Scientist: The target is a carrier domain-containing protein from Eubacteriales: MDEILKILEKIKPGVDFSKENNLIEDHILDSFEMIQLVSEISDIYQIDITPVDITPDNFRSATSIYAFILDHQPARI

The starting antibody Fv, numbered sequentially along each chain, is: VH: QVQLVQSGAEVKKPGASVKVSCKAFGYTFTSYDIHWVRQAPGQGLEWVGWIDPKTGKTNYAQKFQGRVTMTRDTSISTAYMELSRLRSDDTAVYYCARAGILLPEMDIWGQGTMVTVSS VL: DIQMTQSPSSVSASVGDRVTIACRASESVRFFLNWYQQRPGKAPQLLIYAASILQSGVPSRFSGSGSGTDFTLTINSLQPEDFATYYCQQGLSSSPTFGGGTKLEIK

Predicted starting complex, target first:
């Protein structure tokens, strides 16, 4: 959770992402920042993010992103 | 229905400026980005920039940085592109197109505005 | 900027033919690749987004495939209305770029 907040803050400084629940609807991130977020998450967590995964339900808040990562992370050995 | 309607053709002299308008119908104007794309006669498509109508944030192709200004008036659901210091190679059809935030695809296009720059 | 290269630049074909148009990116664009159709004198229209997803109302004879750097648009059983110019466009970077276009003409 804290790691996700740091990724979001790196992409867009000055926003309290712990309190934002409508990242998409309120345009807190622009389209380029969204693409950066998808790329960072894919690289850091080794997730193959597909077009069907990129939805408001998955990306509207730090909590939603965290839940998405948990559902899609490779199994631990 | 969902459409973008652009202002009419313009004829300008080198050194002048042009301002093209793009009025949105049938959807929530502030929920989509507006992109501007131009096409010189007989040539391919060239991206100029985008504006987020909700925030007013813009992003311009480096080629147009310093010469293009994109604005909007949300009260009339209209986006604008102004290009200054025109030269003959700016002669083109200028399109506006809306694009989504999550999967930025340009799904609705305006009819285009011909801008002719000649001495 | 990410350079987008289309091939061929033009193709002549007959109604009923199968046509394949290639698009190559200078670096990976993942699946952020769109295809547009432009009929003469008209604005472009979105055909395929996210490399392979058909836009609503687009006939099933159109399909897209590929990821990363190499992409293909395929038209099965060409119809008269399919004679147009086709453009690929990457949407990964902050500055979207278009391929040079492929003009599909009647043989």
């Amino acid at each position: 959770m804290d790691e996700i907040l740091k990724i979001l803050e790196k992409i867009k400084p000055g926003v309290d992402f712990s309190k934002e629940n409508n990242l998409i609807e309120d345009h807190i991130l622009d389209s380029f920042e969204m693409i950066q977020l998808v790329s960072e998450i894919s690289d850091i967590y080794q997730i193959d993010i597909t077009p069907v995964d990129i939805t408001p339900d998955n990306f509207r808040s730090a909590t939603s992103i965290y839940a998405f990562i948990l559902d899609h992370q490779p199994a631990r050995i | 229905q969902v459409q973008l309607v652009q202002s009419g053709a313009e004829v300008k002299k080198p050194g002048a400026s042009v301002k093209v308008s793009c009025k949105a119908f049938g959807y929530t104007f502030t929920s989509y980005d507006i992109h501007w794309v131009r096409q010189a006669p007989g040539q391919g498509l060239e991206w100029v920039g985008w504006i987020d109508p909700k925030t007013g944030k813009t992003n311009y192709a480096q080629k147009f940085q310093g010469r293009v200004t994109m604005t909007r008036d949300t009260s009339i659901s209209t986006a604008y592109m102004e290009l200054s210091r025109l030269r003959s190679d700016d002669t083109a059809v200028y399109y506006c197109a809306r694009a989504g935030i999550l999967l930025p695809e340009m799904d609705i296009w305006g009819q285009g505005t011909m801008v002719t720059v000649s001495s | 900027d990410i350079q987008m290269t289309q091939s061929p630049s033009s193709v002549s074909a007959s109604v009923g033919d199968r046509v394949t148009i290639a698009c190559r990116a200078s670096e990976s664009v993942r699946f952020f690749l769109n295809w547009y159709q432009q009929r003469p004198g008209k604005a472009p229209q979105l055909l395929i987004y996210a490399a392979s997803i058909l836009q609503s109302g687009v006939p099933s004879r159109f399909s897209g495939s590929g990821s990363g750097t190499d992409f293909t648009l395929t038209i099965n059983s060409l119809q008269p209305e399919d004679f147009a110019t086709y453009y690929c466009q990457q949407g990964l970077s902050s500055s979207p770029t278009f391929g040079g276009g492929t003009k599909l003409e009647i043989k």

Colleague: Every structure and shift in binding here is predicted, not measured.

Scientist: The first mutant changes heavy-chain tryptophan 50 to histidine and light-chain phenylalanine 32 to glutamate. The originals rest against target Asp30 and Ile35, respectively. Would that hurt the predicted grip?

Colleague: Yes, severely. No reliable bound structure emerges. Putting a charge beside hydrophobic Ile35 may be costly, though either change could be responsible. The starting design remains the template.

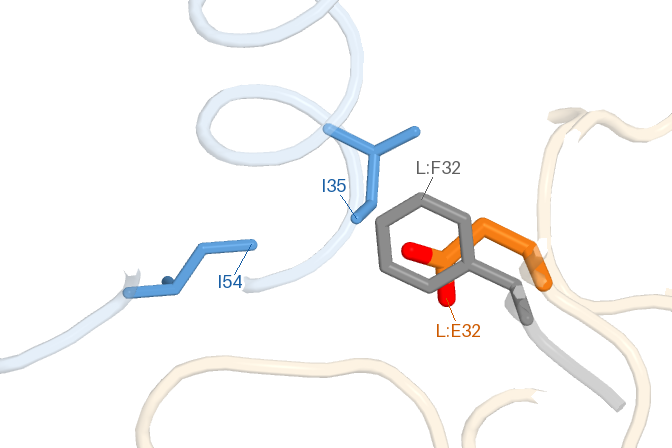
Light-chain phenylalanine 32 to glutamate near target Ile35 and Ile54, with the old side chain gray, the new one orange and target residues blue. In every panel, a dashed line is a polar contact in that particular model; the description keeps to bonds found in a majority of the models.

Scientist: Up, down or flat: how does light-chain phenylalanine 32 to tyrosine, at that same Ile35 contact, affect binding?

Colleague: Up, in the prediction, so this becomes the template. Tyrosine keeps a ring against target Ile35, while light-chain Arg30 loses its hydrogen bond to target Ser42 and salt bridge to Asp43. These contacts don't explain the gain.

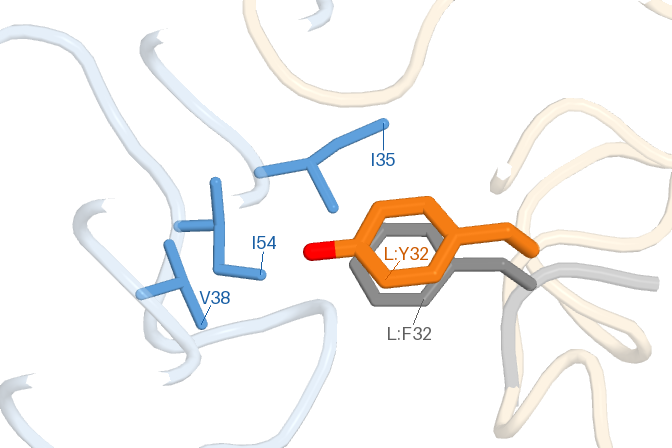
Light-chain phenylalanine 32 to tyrosine, with target Ile35, Val38 and Ile54.

Scientist: Now take light-chain tyrosine 32 to valine, replacing that ring on target Ile35. Stronger binder, weaker binder or no change?

Colleague: A much weaker predicted binder, with no dependable placement on the target. Valine probably cannot supply the ring's broad packing surface.

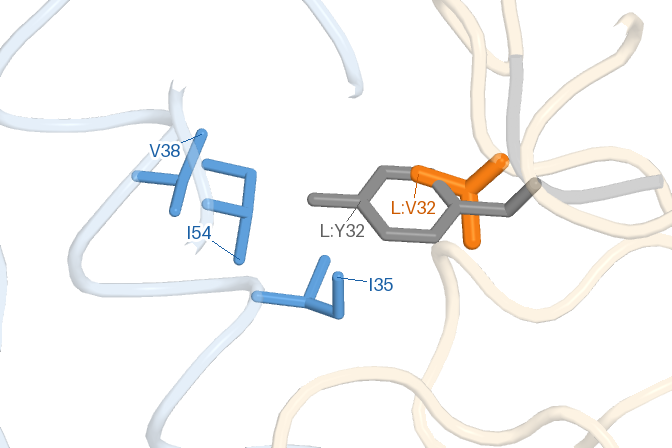
Light-chain tyrosine 32 to valine, with target Ile35, Val38 and Ile54.

Scientist: Heavy-chain Tyr32 grazes target His27, and heavy-chain Leu102 nestles among target Ile24, Met34, Ile54, Thr55 and Pro56. Would changing this tyrosine 32 to leucine and leucine 102 to phenylalanine hurt?

Colleague: Yes, binding is expected to weaken. Heavy-chain Leu32 still grazes His27, while Phe102 keeps the same partners and adds target Phe59. Contacts around target Glu25 to His27 rearrange, perhaps to accommodate the ring, but neither change is isolated.

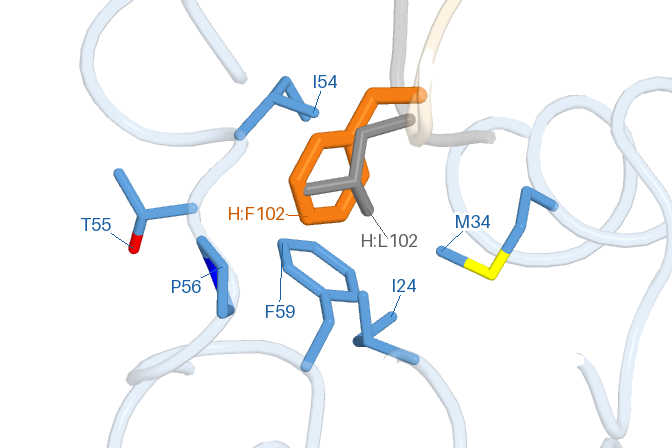
Heavy-chain leucine 102 to phenylalanine among target Ile24, Met34, Ile54, Thr55, Pro56 and Phe59.

Scientist: Next come heavy-chain proline 104 to methionine and light-chain tyrosine 32 to phenylalanine. Both originals touch target Ile35, and the proline also meets target Ser31. Up, down or flat?

Colleague: Predicted binding goes far down, and no convincing complex forms. The starting design docks with that phenylalanine, so suspicion falls on methionine, whose flexible side chain may fit poorly here.

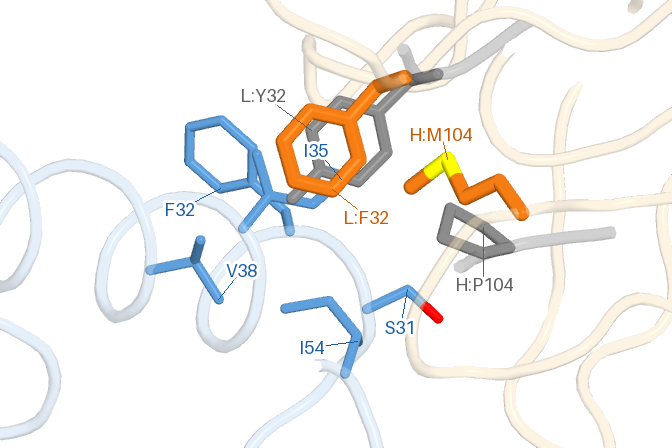
Heavy-chain proline 104 to methionine and light-chain tyrosine 32 to phenylalanine, with target Ser31, Phe32 and Ile35.

Scientist: Heavy-chain Ile101 contacts target Ile24, His27, Asp30 and Ser31, while light-chain Leu92 only brushes target Phe32 and Ile35. Where does isoleucine 101 to leucine with leucine 92 to tyrosine belong: stronger, weaker or unchanged?

Colleague: Stronger, as modelled, and both changes enter the template. Heavy-chain Leu101 keeps only His27, but light-chain Tyr92 settles against Ile35. Heavy-chain Trp50 gains contact with target Asp30, and light-chain Arg30 hydrogen-bonds to target Ser39. Better coverage of Ile35 may help, though the credit cannot be divided.

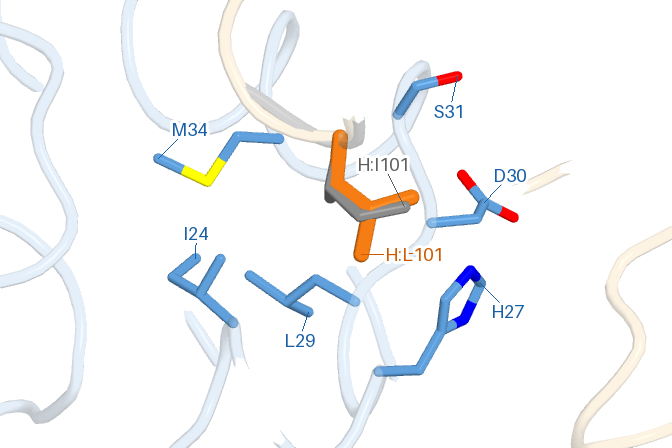
Heavy-chain isoleucine 101 to leucine, with target Ile24, His27, Asp30 and Ser31.

Scientist: Would heavy-chain leucine 102 to phenylalanine with light-chain serine 93 to asparagine loosen the grip? The leucine still sits among target Ile24, Met34 and Ile54 to Pro56, and the serine skims target Phe32.

Colleague: Yes, the computed binding weakens. The asparagine remains peripheral, heavy-chain Phe102 lacks the Met34 contact, and light-chain Arg30 loses its bond to target Ser39. Both mutants carrying Phe102 fare worse, suggesting that leucine fits better, although each includes another change.

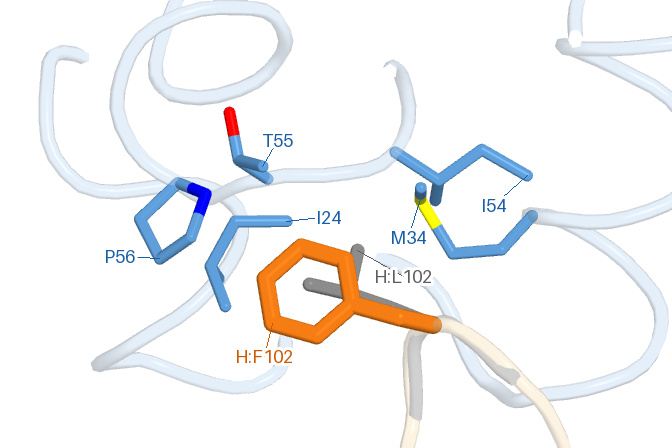
Heavy-chain leucine 102 to phenylalanine beside target Ile24, Met34, Ile54, Thr55 and Pro56.

Scientist: Heavy-chain Pro104 lies against target Ser31 and Ile35, and light-chain Phe31 against target Thr50, Pro51 and Ile54. Up, down or flat for proline 104 to tyrosine plus phenylalanine 31 to tryptophan?

Colleague: Sharply down, by prediction, with no trustworthy binding geometry. Either larger side chain might crowd the interface.

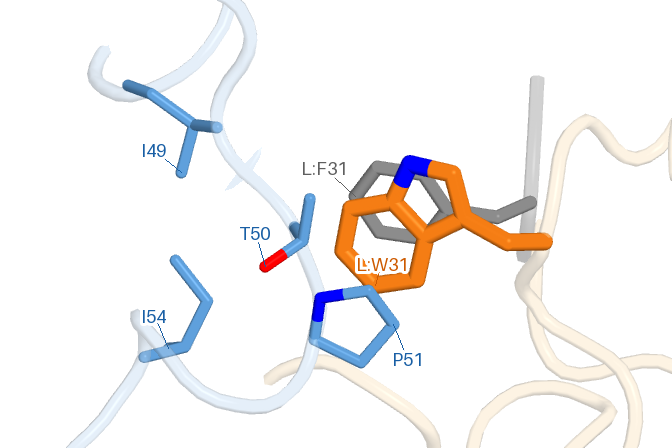
Light-chain phenylalanine 31 to tryptophan, with target Ile49, Thr50, Pro51 and Ile54.

Scientist: How would you sort heavy-chain proline 104 to leucine alone, at that contact with target Ser31 and Ile35: stronger, weaker or no change?

Colleague: Essentially no predicted change, so the template keeps proline. Leucine touches both partners and seems an adequate hydrophobic substitute. Elsewhere, the light chain gains contacts with target Pro51 and Ser39, while heavy-chain Lys54 loses a hydrogen bond to the backbone of target Asp26.

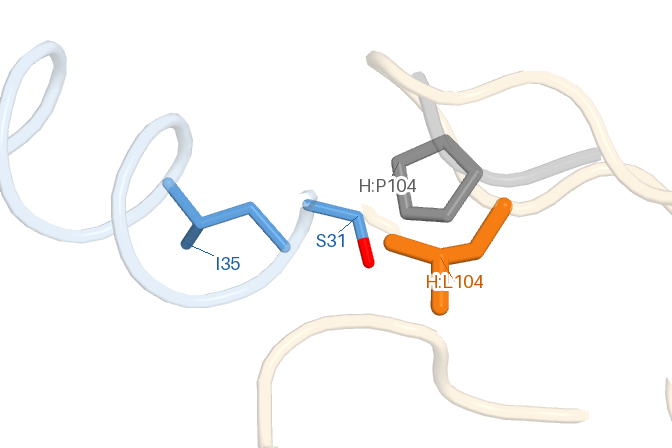
Heavy-chain proline 104 to leucine beside target Ser31 and Ile35.

Scientist: Heavy-chain Asp52 touches and hydrogen-bonds to target His27, and light-chain Tyr32 covers target Ile35. Would aspartate 52 to tyrosine with tyrosine 32 to threonine hurt?

Colleague: Yes, predicted binding falls steeply, leaving the docking uncertain. Removing either a polar partner for His27 or the ring over Ile35 could account for it.

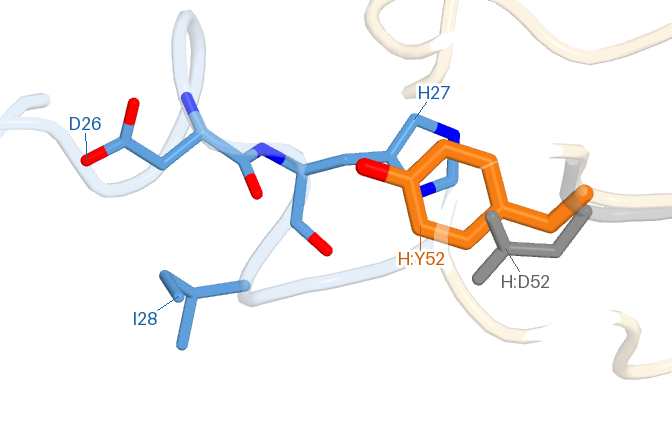
Heavy-chain aspartate 52 to tyrosine, laid onto the template's pose, with target Asp26, His27 and Ile28.

Scientist: Consider heavy-chain serine 31 to asparagine and light-chain phenylalanine 31 to leucine. The serine hydrogen-bonds to the backbone of target Glu25, and the phenylalanine meets target Thr50, Pro51 and Ile54. Up, down or flat?

Colleague: Far down, as computed, without a credible bound arrangement. Aromatic rings often stack well on proline, so leucine may serve Pro51 poorly, but the asparagine could also contribute.

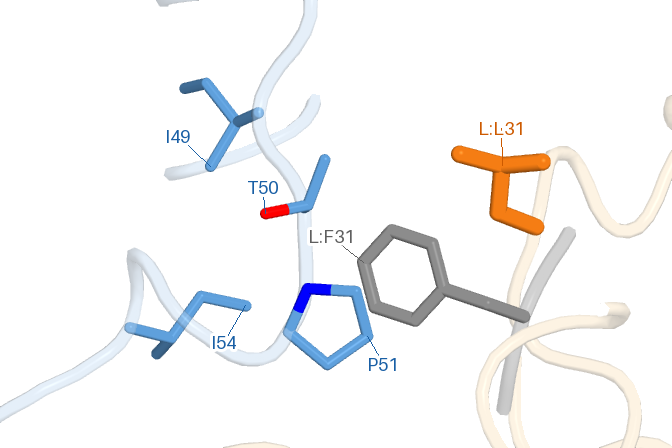
Light-chain phenylalanine 31 to leucine, with target Ile49, Thr50, Pro51 and Ile54.

Scientist: Light-chain Gly91 scarcely reaches target Ile35, and light-chain Ser94 leans on target Phe32. Is glycine 91 to valine with serine 94 to lysine stronger, weaker or unchanged?

Colleague: Much stronger in the prediction, and the template takes both. Valine still hardly reaches Ile35, and lysine stays against Phe32. Light-chain Arg30 regains its salt bridge to target Asp43, and heavy-chain Lys57 presses against target Asp30, though near the like-charged target Lys12. The heavy chain loses a bond to target Asp26 and a contact with target Ser31. Valine might stiffen the loop, or lysine's long stem might cover the ring better; their effects aren't separated.

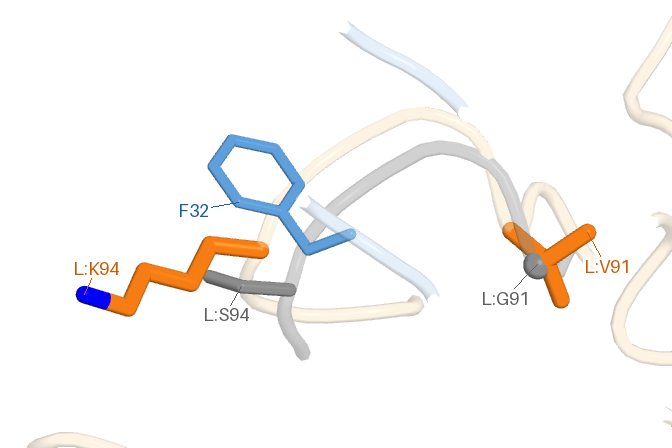
Light-chain serine 94 to lysine and glycine 91 to valine, with target Phe32.

Scientist: Would heavy-chain aspartate 33 to threonine hurt? The aspartate hydrogen-bonds to target Ser31.

Colleague: No, binding is expected to hold about steady, and the template retains aspartate. Threonine makes no lasting contact, but heavy-chain Leu101 picks up target Ile24 and Asp30 and bonds to Ser31 through its own backbone, possibly compensating.

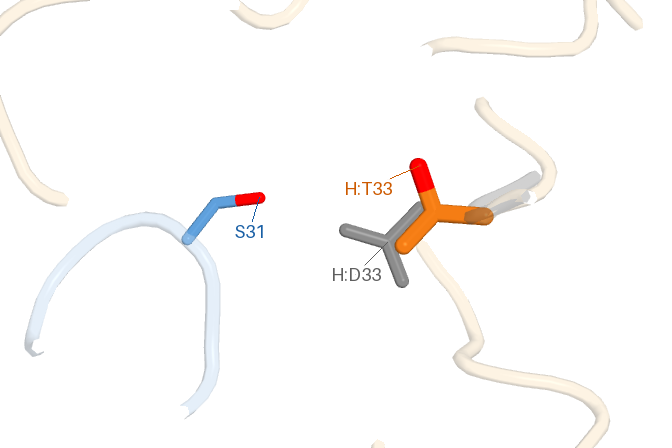
Heavy-chain aspartate 33 to threonine beside target Ser31.

Scientist: Up, down or flat for light-chain tyrosine 32 to leucine, where the tyrosine rests on target Ile35?

Colleague: Modelled binding goes a long way down. Leucine still touches Ile35, while heavy-chain contacts around target Glu25 to His27 shift. Hydrophobic contact alone seems insufficient, and the flat ring may help seat the antibody.

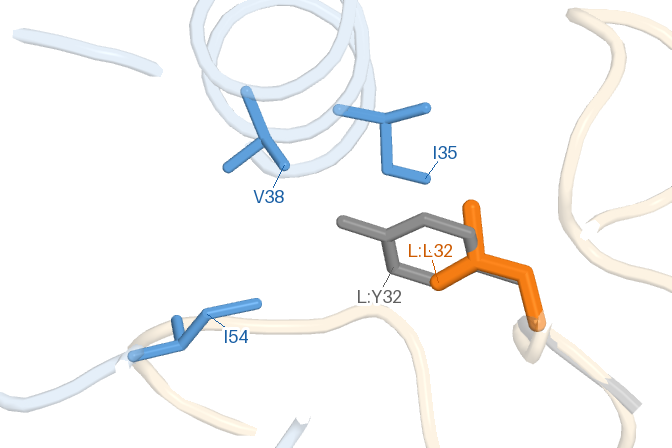
Light-chain tyrosine 32 to leucine, with target Ile35, Val38 and Ile54.

Scientist: Heavy-chain Lys54 lies along target Asp26 and His27, with light-chain Tyr32 on target Ile35. Sort lysine 54 to phenylalanine plus tyrosine 32 to aspartate: stronger, weaker or no change?

Colleague: A far weaker predicted binder. The phenylalanine retains only His27, and the aspartate almost loses Ile35. Light-chain Arg30 lets go of target Ser42 and Asp43, although new contacts form with target Phe32. Swapping a ring for a charge is a plausible cause, but losing the lysine may matter too.

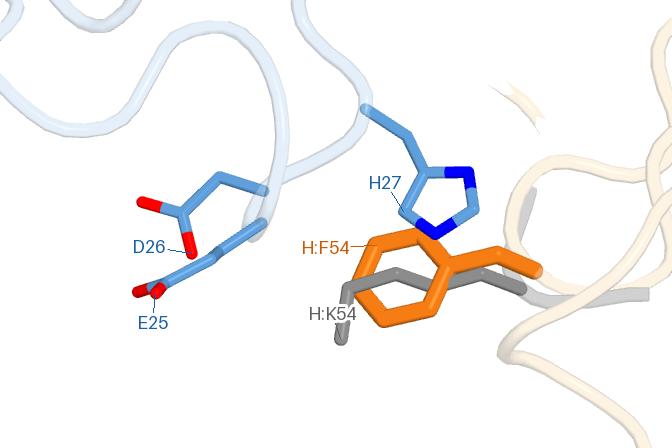
Heavy-chain lysine 54 to phenylalanine, with target Glu25, Asp26 and His27.

Scientist: Which design ranks highest overall?

Colleague: The template carrying heavy-chain Leu101 and light-chain Tyr32, Val91, Tyr92 and Lys94, predicted to bind far better than the start: VH: QVQLVQSGAEVKKPGASVKVSCKAFGYTFTSYDIHWVRQAPGQGLEWVGWIDPKTGKTNYAQKFQGRVTMTRDTSISTAYMELSRLRSDDTAVYYCARAGLLLPEMDIWGQGTMVTVSS VL: DIQMTQSPSSVSASVGDRVTIACRASESVRFYLNWYQQRPGKAPQLLIYAASILQSGVPSRFSGSGSGTDFTLTINSLQPEDFATYYCQQVYSKSPTFGGGTKLEIK

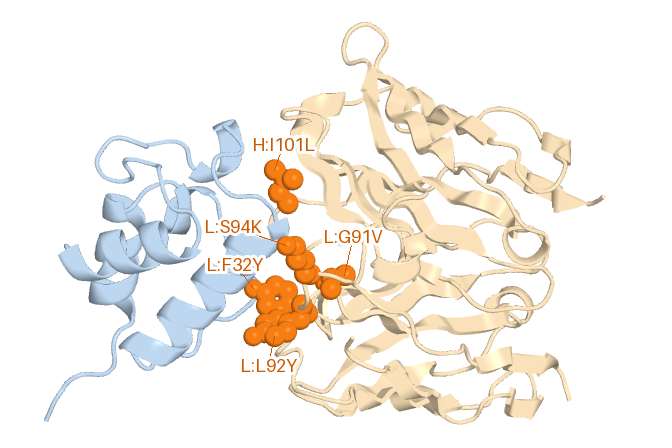
The final complex, with the target pale blue, the binder pale orange and side chains that differ from the start as orange spheres.

Scientist: What does this target want from a binder?

Colleague: The predictions favor an aromatic ring at light-chain 32 against target Ile35, preferably tyrosine. Paired changes give less direct support to light-chain Phe31 over target Pro51 and heavy-chain Leu102 in the target's hydrophobic patch around Ile24, Met34 and Ile54. Heavy-chain Leu101 with light-chain Tyr92 is favored as a pair, as is light-chain Val91 with Lys94.

Polar contacts complete the modelled interface: heavy-chain Asp52 meets target His27, heavy-chain Lys57 meets target Asp30 and Glu33, and light-chain Arg30 meets target Ser39, Ser42 and Asp43. Heavy-chain 33 tolerates threonine, and heavy-chain 104 accepts proline or leucine. The predictions argue against aliphatic, small polar or acidic residues at light-chain 32 and, more tentatively, against phenylalanine at heavy-chain 102 and methionine or tyrosine at heavy-chain 104.